An asparagine sits in a loop of the target, a gamma-butyrobetaine hydroxylase-like N-terminal domain-containing protein, just past a proline and a glycine. The binder, a nanobody, covers this loop and lays its CDR3 along a nearby strand. All structures and outcomes here are computed, and none comes from an experiment.

The target sequence is: MSDAPANIRALQSEQILELTWENQAAVRIPYKHLRGECPCASCRNEWTGELILDPSTIRPDLKLEGMEPIGNYAIRLGWNDGHSSGLYTWETLERLALPFRG

The starting nanobody is: QVQLQESGGGLVQPGGSLRLSCAASGFTVRDSYMSWVRQAPGEGREWVSSIDPRRGTLYYADSVKGRFTIARDNVKNTLYLLMDSLKSDDTAVYYCARLEIVTPYEMRQYWGQGTQVTVSS

The two are predicted to dock like this:
């Protein structure tokens, strides 16, 4: 069970989502990583976890078009490629952040 | 200055009920993403329930559905958690939380000091 971050900030020019959990250094997750690890049924098999998304189709100038809180247990991320069905729980974000912790 | 003050916790027997309150100042509860989060001893915080601004859509963790009710009183600027059919694994410190949308590209969480709920026979 993962706590919510104290702060969430999208750095558009850098293509980074910055997350700061209480009493921890900020961690920066590249948009490409978030988009490539989208947990939705169009991008990943719900039962096996197998990647459906072809990573080569992720545009290099990816931009975040929206962040929407969902029940304060997740955020929905909308991308400039039209994809907006990914719900990222705080637990998912914490897991995705691990490779990027300094 | 944003402040969240929880109250209403206590010792209760299994099957009992409690009402938690969160008095808010420095912002408007009606216009905010508000949540209850709990933390059992030695564990991370667990999301319990939320209410979104304006529309008032209600969200509940599976572990509390049908037993807990989130509510707000916009006149008193207060968030409530009505807890029924309490179980021993509901024992935790309960926090009121606010998610502020600072800009379309920045969100910030606020937490209160918490109120202890102990369910014990």
């Amino acid at each position: 069970m993962s706590d919510a971050p104290a702060n969430i900030r999208a750095l558009q020019s850098e293509q980074i989502l910055e997350l700061t959990w209480e009493n921890q250094a900020a961690v920066r997750i590249p948009y490409k990583h978030l988009r490539g690890e989208c947990p939705c049924a169009s991008c990943r098999n719900e039962w096996t976890g197998e990647l459906i998304l072809d990573p080569s189709t992720i545009r290099p100038d990816l931009k975040l078009e929206g962040m929407e809180p969902i029940g304060n247990y997740a955020i929905r991320l909308g991308w400039n490629d039209g994809h907006s069905s990914g719900l990222y729980t705080w637990e998912t974000l914490e897991r995705l952040a691990l490779p990027f912790r300094g | 200055q944003v402040q969240l003050q929880e109250s209403g916790g206590g010792l209760v027997q299994p099957g009992g009920s409690l009402r938690l309150s969160c008095a808010a100042s420095g912002f408007t509860v009606r216009d905010s993403y508000m949540s209850w989060v709990r933390q059992a001893p030695g564990e991370g915080r667990e999301w319990v329930s939320s209410i979104d601004p304006r529309r008032g859509t209600l969200y509940y963790a599976d572990s509390v559905k049908g037993r807990f009710t989130i509510a707000r009183d916009n006149v008193k600027n207060t968030l409530y958690l009505l807890m029924d059919s309490l179980k021993s694994d509901d024992t935790a410190v309960y926090y009121c939380a606010r998610l502020e949308i600072v800009t379309p590209y920045e969100m910030r969480q606020y937490w209160g000091q918490g109120t202890q709920v102990t369910v014990s026979s």

Numbering is sequential along each chain and follows no antibody scheme. Every change is made in the binder.

Do Ile101Val and Gln109Phe, both in CDR3, make the binder less effective? Yes, it is predicted to bind less well. Val101 only grazes target Pro69, which isoleucine rests against. Phe109 reaches target Pro5, Ile8 and Trp90 but gives up the hydrogen bond to target Asn72. The added packing apparently fails to repay the losses, so the starting design stays.

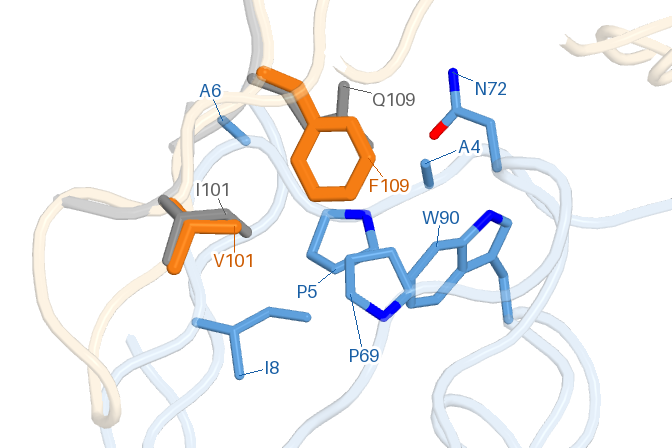
Gln109Phe and Ile101Val, with old side chains gray, new ones orange, and target residues including Pro69, Asn72 and Trp90 blue. Throughout, dashed lines are the polar contacts of just the one model drawn; the discussion ignores those that don't recur across predictions.

How do Tyr33Met and Tyr105Glu change binding? They leave predicted binding about as it is, and neither is kept. In CDR1, position 33 trades contact with target Pro69 for Gly71. In CDR3, Glu105 retains the backbone pairing with target Ala10 and a hydrogen bond to Gln12, suggesting that a ring is dispensable there.

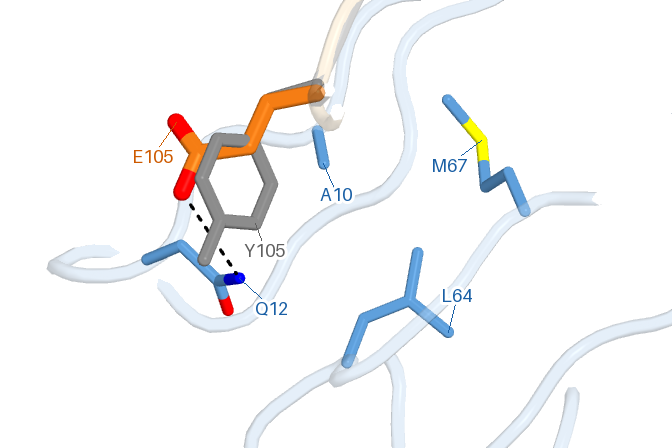
Tyr105Glu beside target Ala10 and Gln12.

How do Ser35Thr and Tyr105His change affinity? They are predicted to lower it sharply. In the starting design, Ser35 of CDR1 hydrogen-bonds to target Asn72, and Tyr105 lies against target Ala10 and Gln12. This candidate cannot be placed reliably on the target, so its contacts offer no explanation.

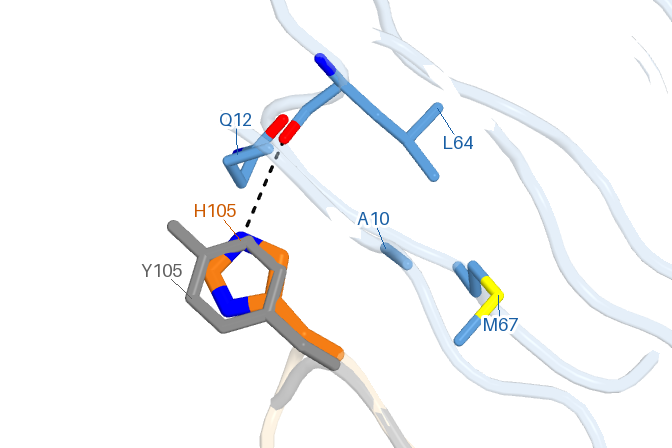
Tyr105His near target Ala10, Gln12 and Leu64.

Do Ala97Asn and Leu99Gln, in CDR3, make the binder less effective? No, it is predicted to be more effective. Ala97 hardly reaches target Asn72, whereas Asn97 hydrogen-bonds to it. Gln99 still rests on target Pro69 and adds a hydrogen bond to the Gly71 backbone, as does binder Tyr33, while binder Ser35 and Ser50 lose their bonds to the loop. Amides seem to suit the loop's polar groups, though neither change can be credited alone. Both carry forward in the best design so far.

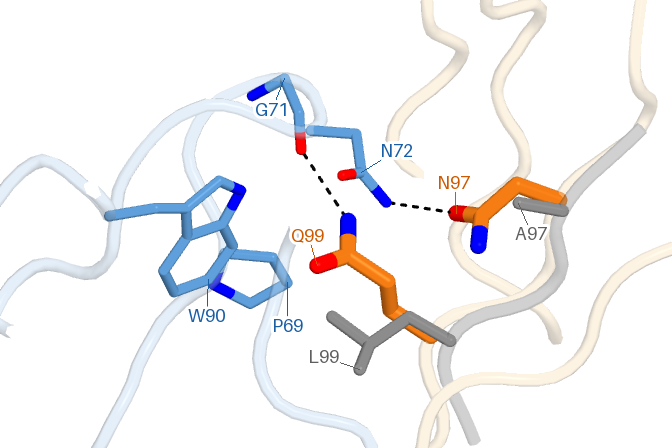
Leu99Gln and Ala97Asn with target Pro69, Gly71 and Asn72.

What, briefly, does Ser50Phe do to binding? It severely erodes predicted binding. This CDR2 serine only brushes target Gly71 and Asn72. The new ring presses on Gly71, and binder Tyr33 loses its packing and hydrogen bond there, which suggests crowding.

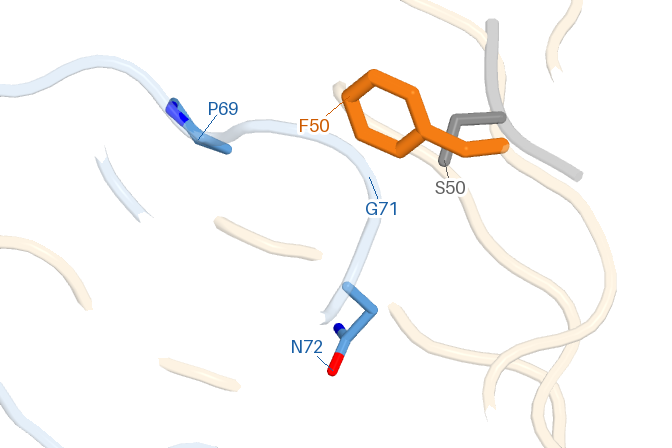
Ser50Phe beside target Pro69, Gly71 and Asn72.

How does Ser50His change affinity? It is expected to lower it greatly. No dependable bound structure emerges, but histidine, like phenylalanine, may be too bulky for the space beside target Gly71.

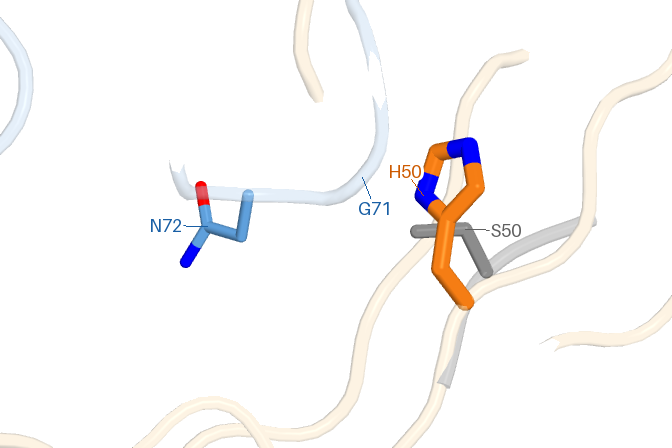
Ser50His near target Gly71 and Asn72.

Do Ser35Arg and Asp52Glu make the binder less effective? Yes, far less in the prediction, which leaves its placement uncertain. Arginine may not fit where Ser35 skirts target Gly71 and Asn72, and glutamate preserves the negative charge that CDR2 holds near target Glu68.

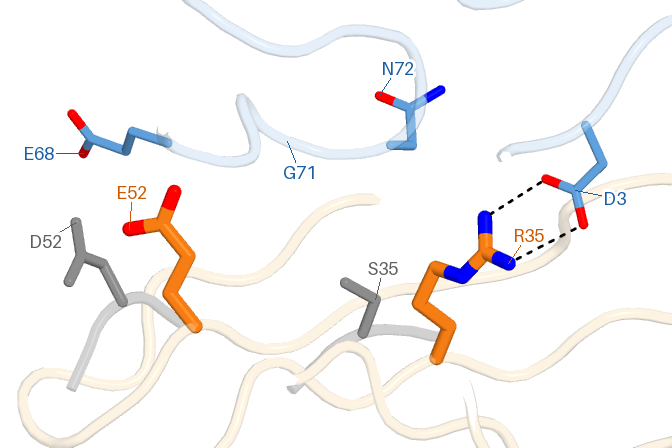
Ser35Arg and Asp52Glu with target Glu68, Gly71 and Asn72.

In short, how do Tyr105Asp and Met107Phe change binding? They greatly weaken modelled binding. Both CDR3 positions keep their backbone bonds to the target strand, and Phe107 still lies among target Ile8, Ile75 and Trp90. Elsewhere, binder Tyr33, Val37 and Trp47 lose packing against target Pro69, Asn72 and Gly71 respectively, so the pair may shift the binder's seat on the loop.

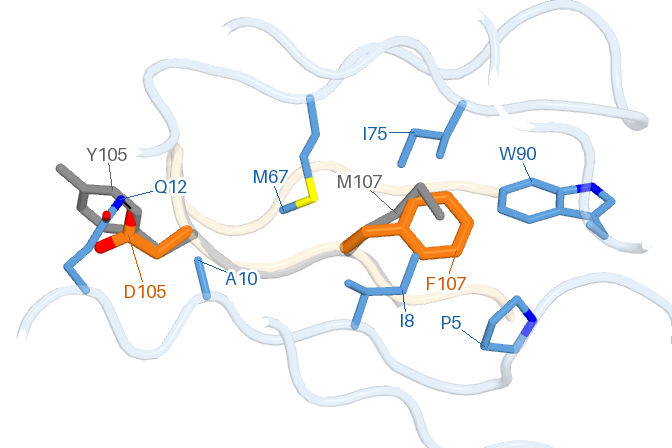
Met107Phe and Tyr105Asp with target Ile8, Ala10, Ile75 and Trp90.

How does Gln109Arg change affinity? Predicted affinity falls steeply, and no reliable complex results. Gln109 pairs with the backbone of target Ala6 and hydrogen-bonds to target Asn72, a bridge that the longer, charged arginine may be unable to reproduce.

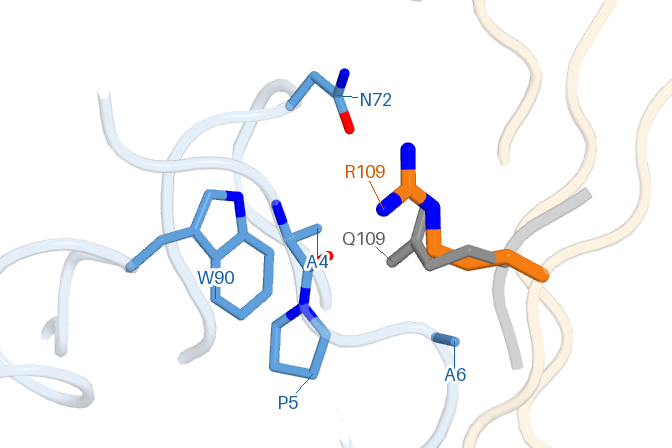
Gln109Arg near target Ala4, Ala6 and Asn72.

Do Tyr33Ser and Ile101Phe make the binder less effective? Yes, it is predicted to be much less effective. Both original residues lean on target Pro69, and Tyr33 also bonds to the target's Gly71 backbone. Serine probably falls short of these contacts, but without a trustworthy structure the cause stays open.

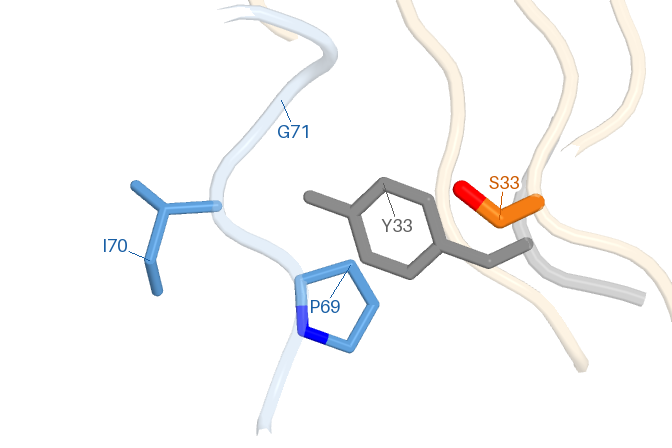
Tyr33Ser beside target Pro69, Ile70 and Gly71.

What, briefly, do Ile101Trp and Tyr105Leu do to binding? They leave computed binding roughly unchanged, and the pair is not kept. Trp101 adds contact with target Met67, and Leu105 with target Leu64. However, binder Gln99 loses its bond to target Gly71 and binder Met107 leaves target Ile75, so gains and losses may cancel.

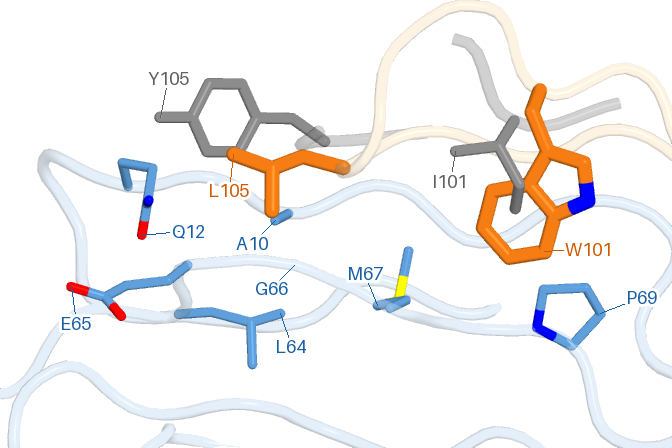
Tyr105Leu and Ile101Trp with target Leu64, Met67 and Pro69.

How do Arg54His and Gln99Met change affinity? They are expected to lower it a great deal. In CDR2, His54 loses arginine's salt bridge to target Glu68. Met99 touches target Pro69 and Trp90 but cannot donate glutamine's hydrogen bond to Gly71. Either polar loss could be responsible.

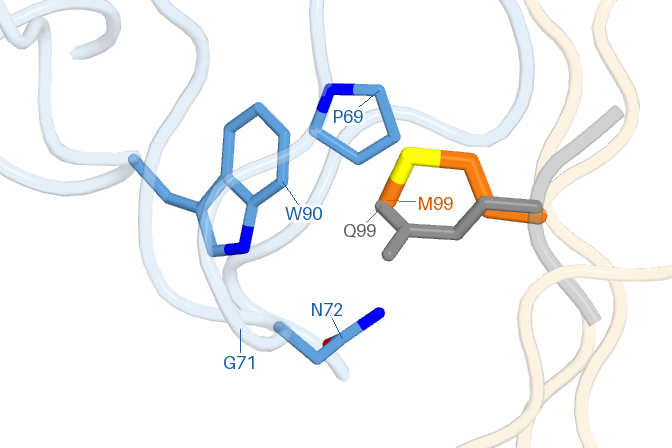
Gln99Met near target Pro69, Gly71 and Trp90.

Does Tyr33His make the binder less effective? Yes, predicted binding is far weaker. The smaller ring still meets target Pro69 but neither packs against nor bonds to Gly71, and binder Gln99 switches its hydrogen bond from target Gly71 to Asn72. Tyrosine's reach and hydroxyl appear to matter.

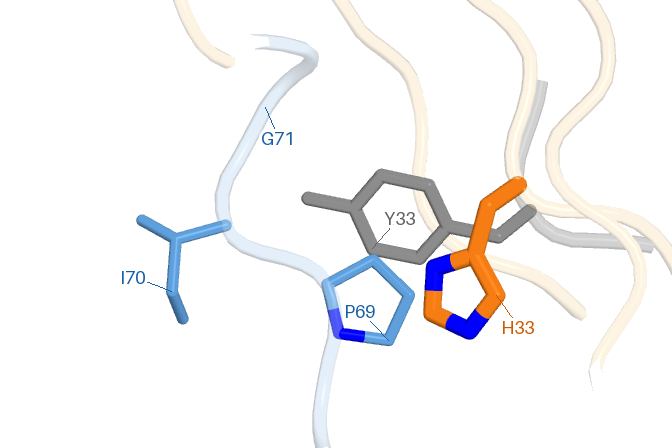
Tyr33His beside target Pro69 and Gly71.

How do Gln99Leu and Ile101Glu change binding? They badly erode modelled binding. Returning to leucine removes the hydrogen bond to target Gly71, while Glu101 finds no stable partner. A carboxylate is probably a poor match for the nonpolar ring of target Pro69.

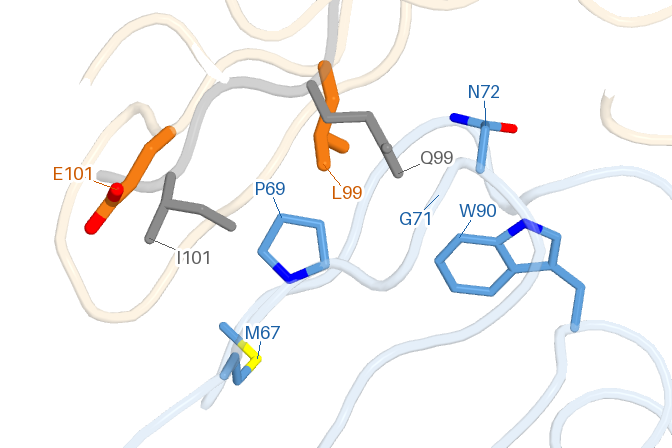
Gln99Leu and Ile101Glu with target Met67, Pro69 and Gly71.

How does Tyr105Leu alone change affinity? It raises predicted affinity and joins the best design so far. Leu105 keeps the backbone bond to target Ala10 and the packing against Ala10 and Gln12, and adds target Leu64, a plausible hydrophobic match. The comparison suggests that Ile101Trp offsets this benefit in the earlier candidate.

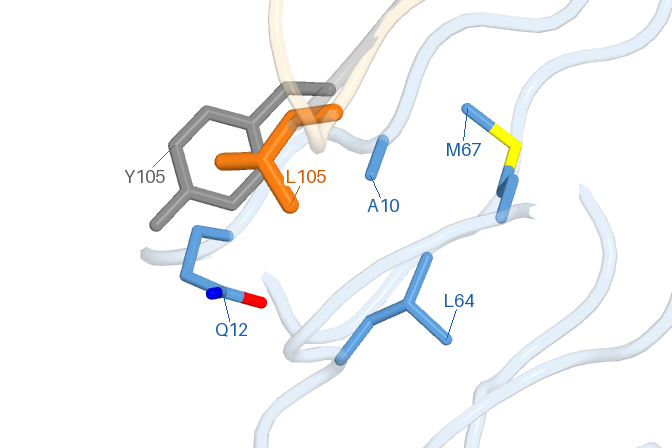
Tyr105Leu beside target Ala10, Gln12 and Leu64.

Does Tyr33Ile make the binder less effective? Yes, it is predicted to be far less effective. Isoleucine retains contact with target Pro69, but binder positions 33 and 99 both lose their bonds to target Gly71. As with histidine, covering the proline seems insufficient.

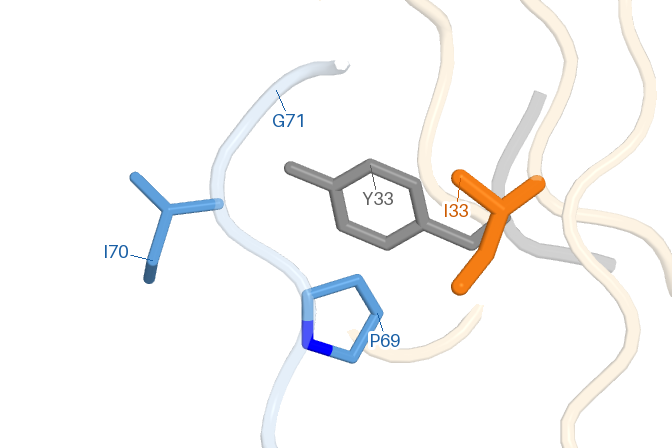
Tyr33Ile near target Pro69 and Gly71.

What, in short, do Ser35Thr and Arg108Asp do to binding? They sharply reduce predicted binding and yield no credible bound structure. Ser35 only skims the target loop, and Arg108 of CDR3 only skims target Ala6 and Asn7, so the contacts explain little. Both candidates carrying Thr35 fare badly, hinting at tight space, but neither isolates it.

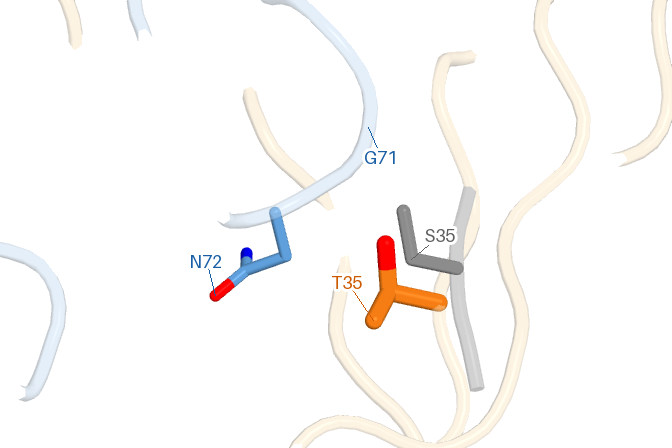
Ser35Thr beside target Gly71 and Asn72.

Which design is best overall? It carries Ala97Asn, Leu99Gln and Tyr105Leu, has a confidently modelled interface, and is predicted to bind far better than the start.

Its sequence is: QVQLQESGGGLVQPGGSLRLSCAASGFTVRDSYMSWVRQAPGEGREWVSSIDPRRGTLYYADSVKGRFTIARDNVKNTLYLLMDSLKSDDTAVYYCNRQEIVTPLEMRQYWGQGTQVTVSS

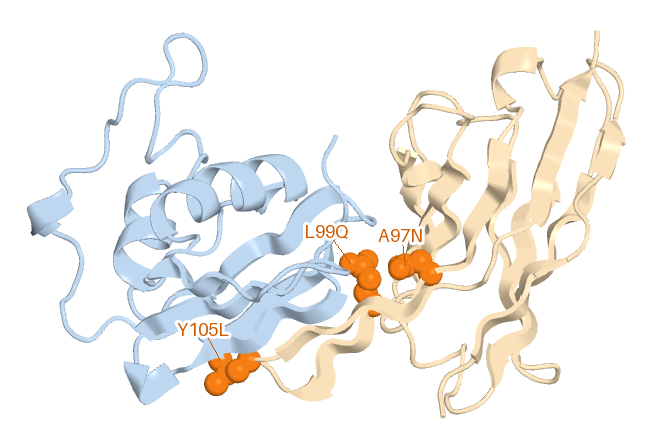
The final complex, with the target pale blue, the binder pale orange and the changed side chains as orange spheres.

What does this target want from a binder? The predictions favor hydrogen-bonding partners for its loop: binder Tyr33 and Gln99 for the backbone of target Gly71, and amides at binder positions 97 and 109 for target Asn72, with framework Val37, Trp47 and Trp111 packed around it. They also favor a CDR3 whose backbone at 105, 107 and 109 pairs with target Ala10, Ile8 and Ala6. Medium-sized nonpolar side chains complete the fit, with Ile101 on target Pro69, Leu105 on target Leu64, and Met107 among target Ile8, Met67 and Ile75.

The predictions argue against rings at binder position 50, shorter replacements for Tyr33 and arginine at 109. Less certainly, because the evidence comes from paired changes, they discourage enlarging Ser35 or Met107, removing Arg54 and placing a negative charge at 101.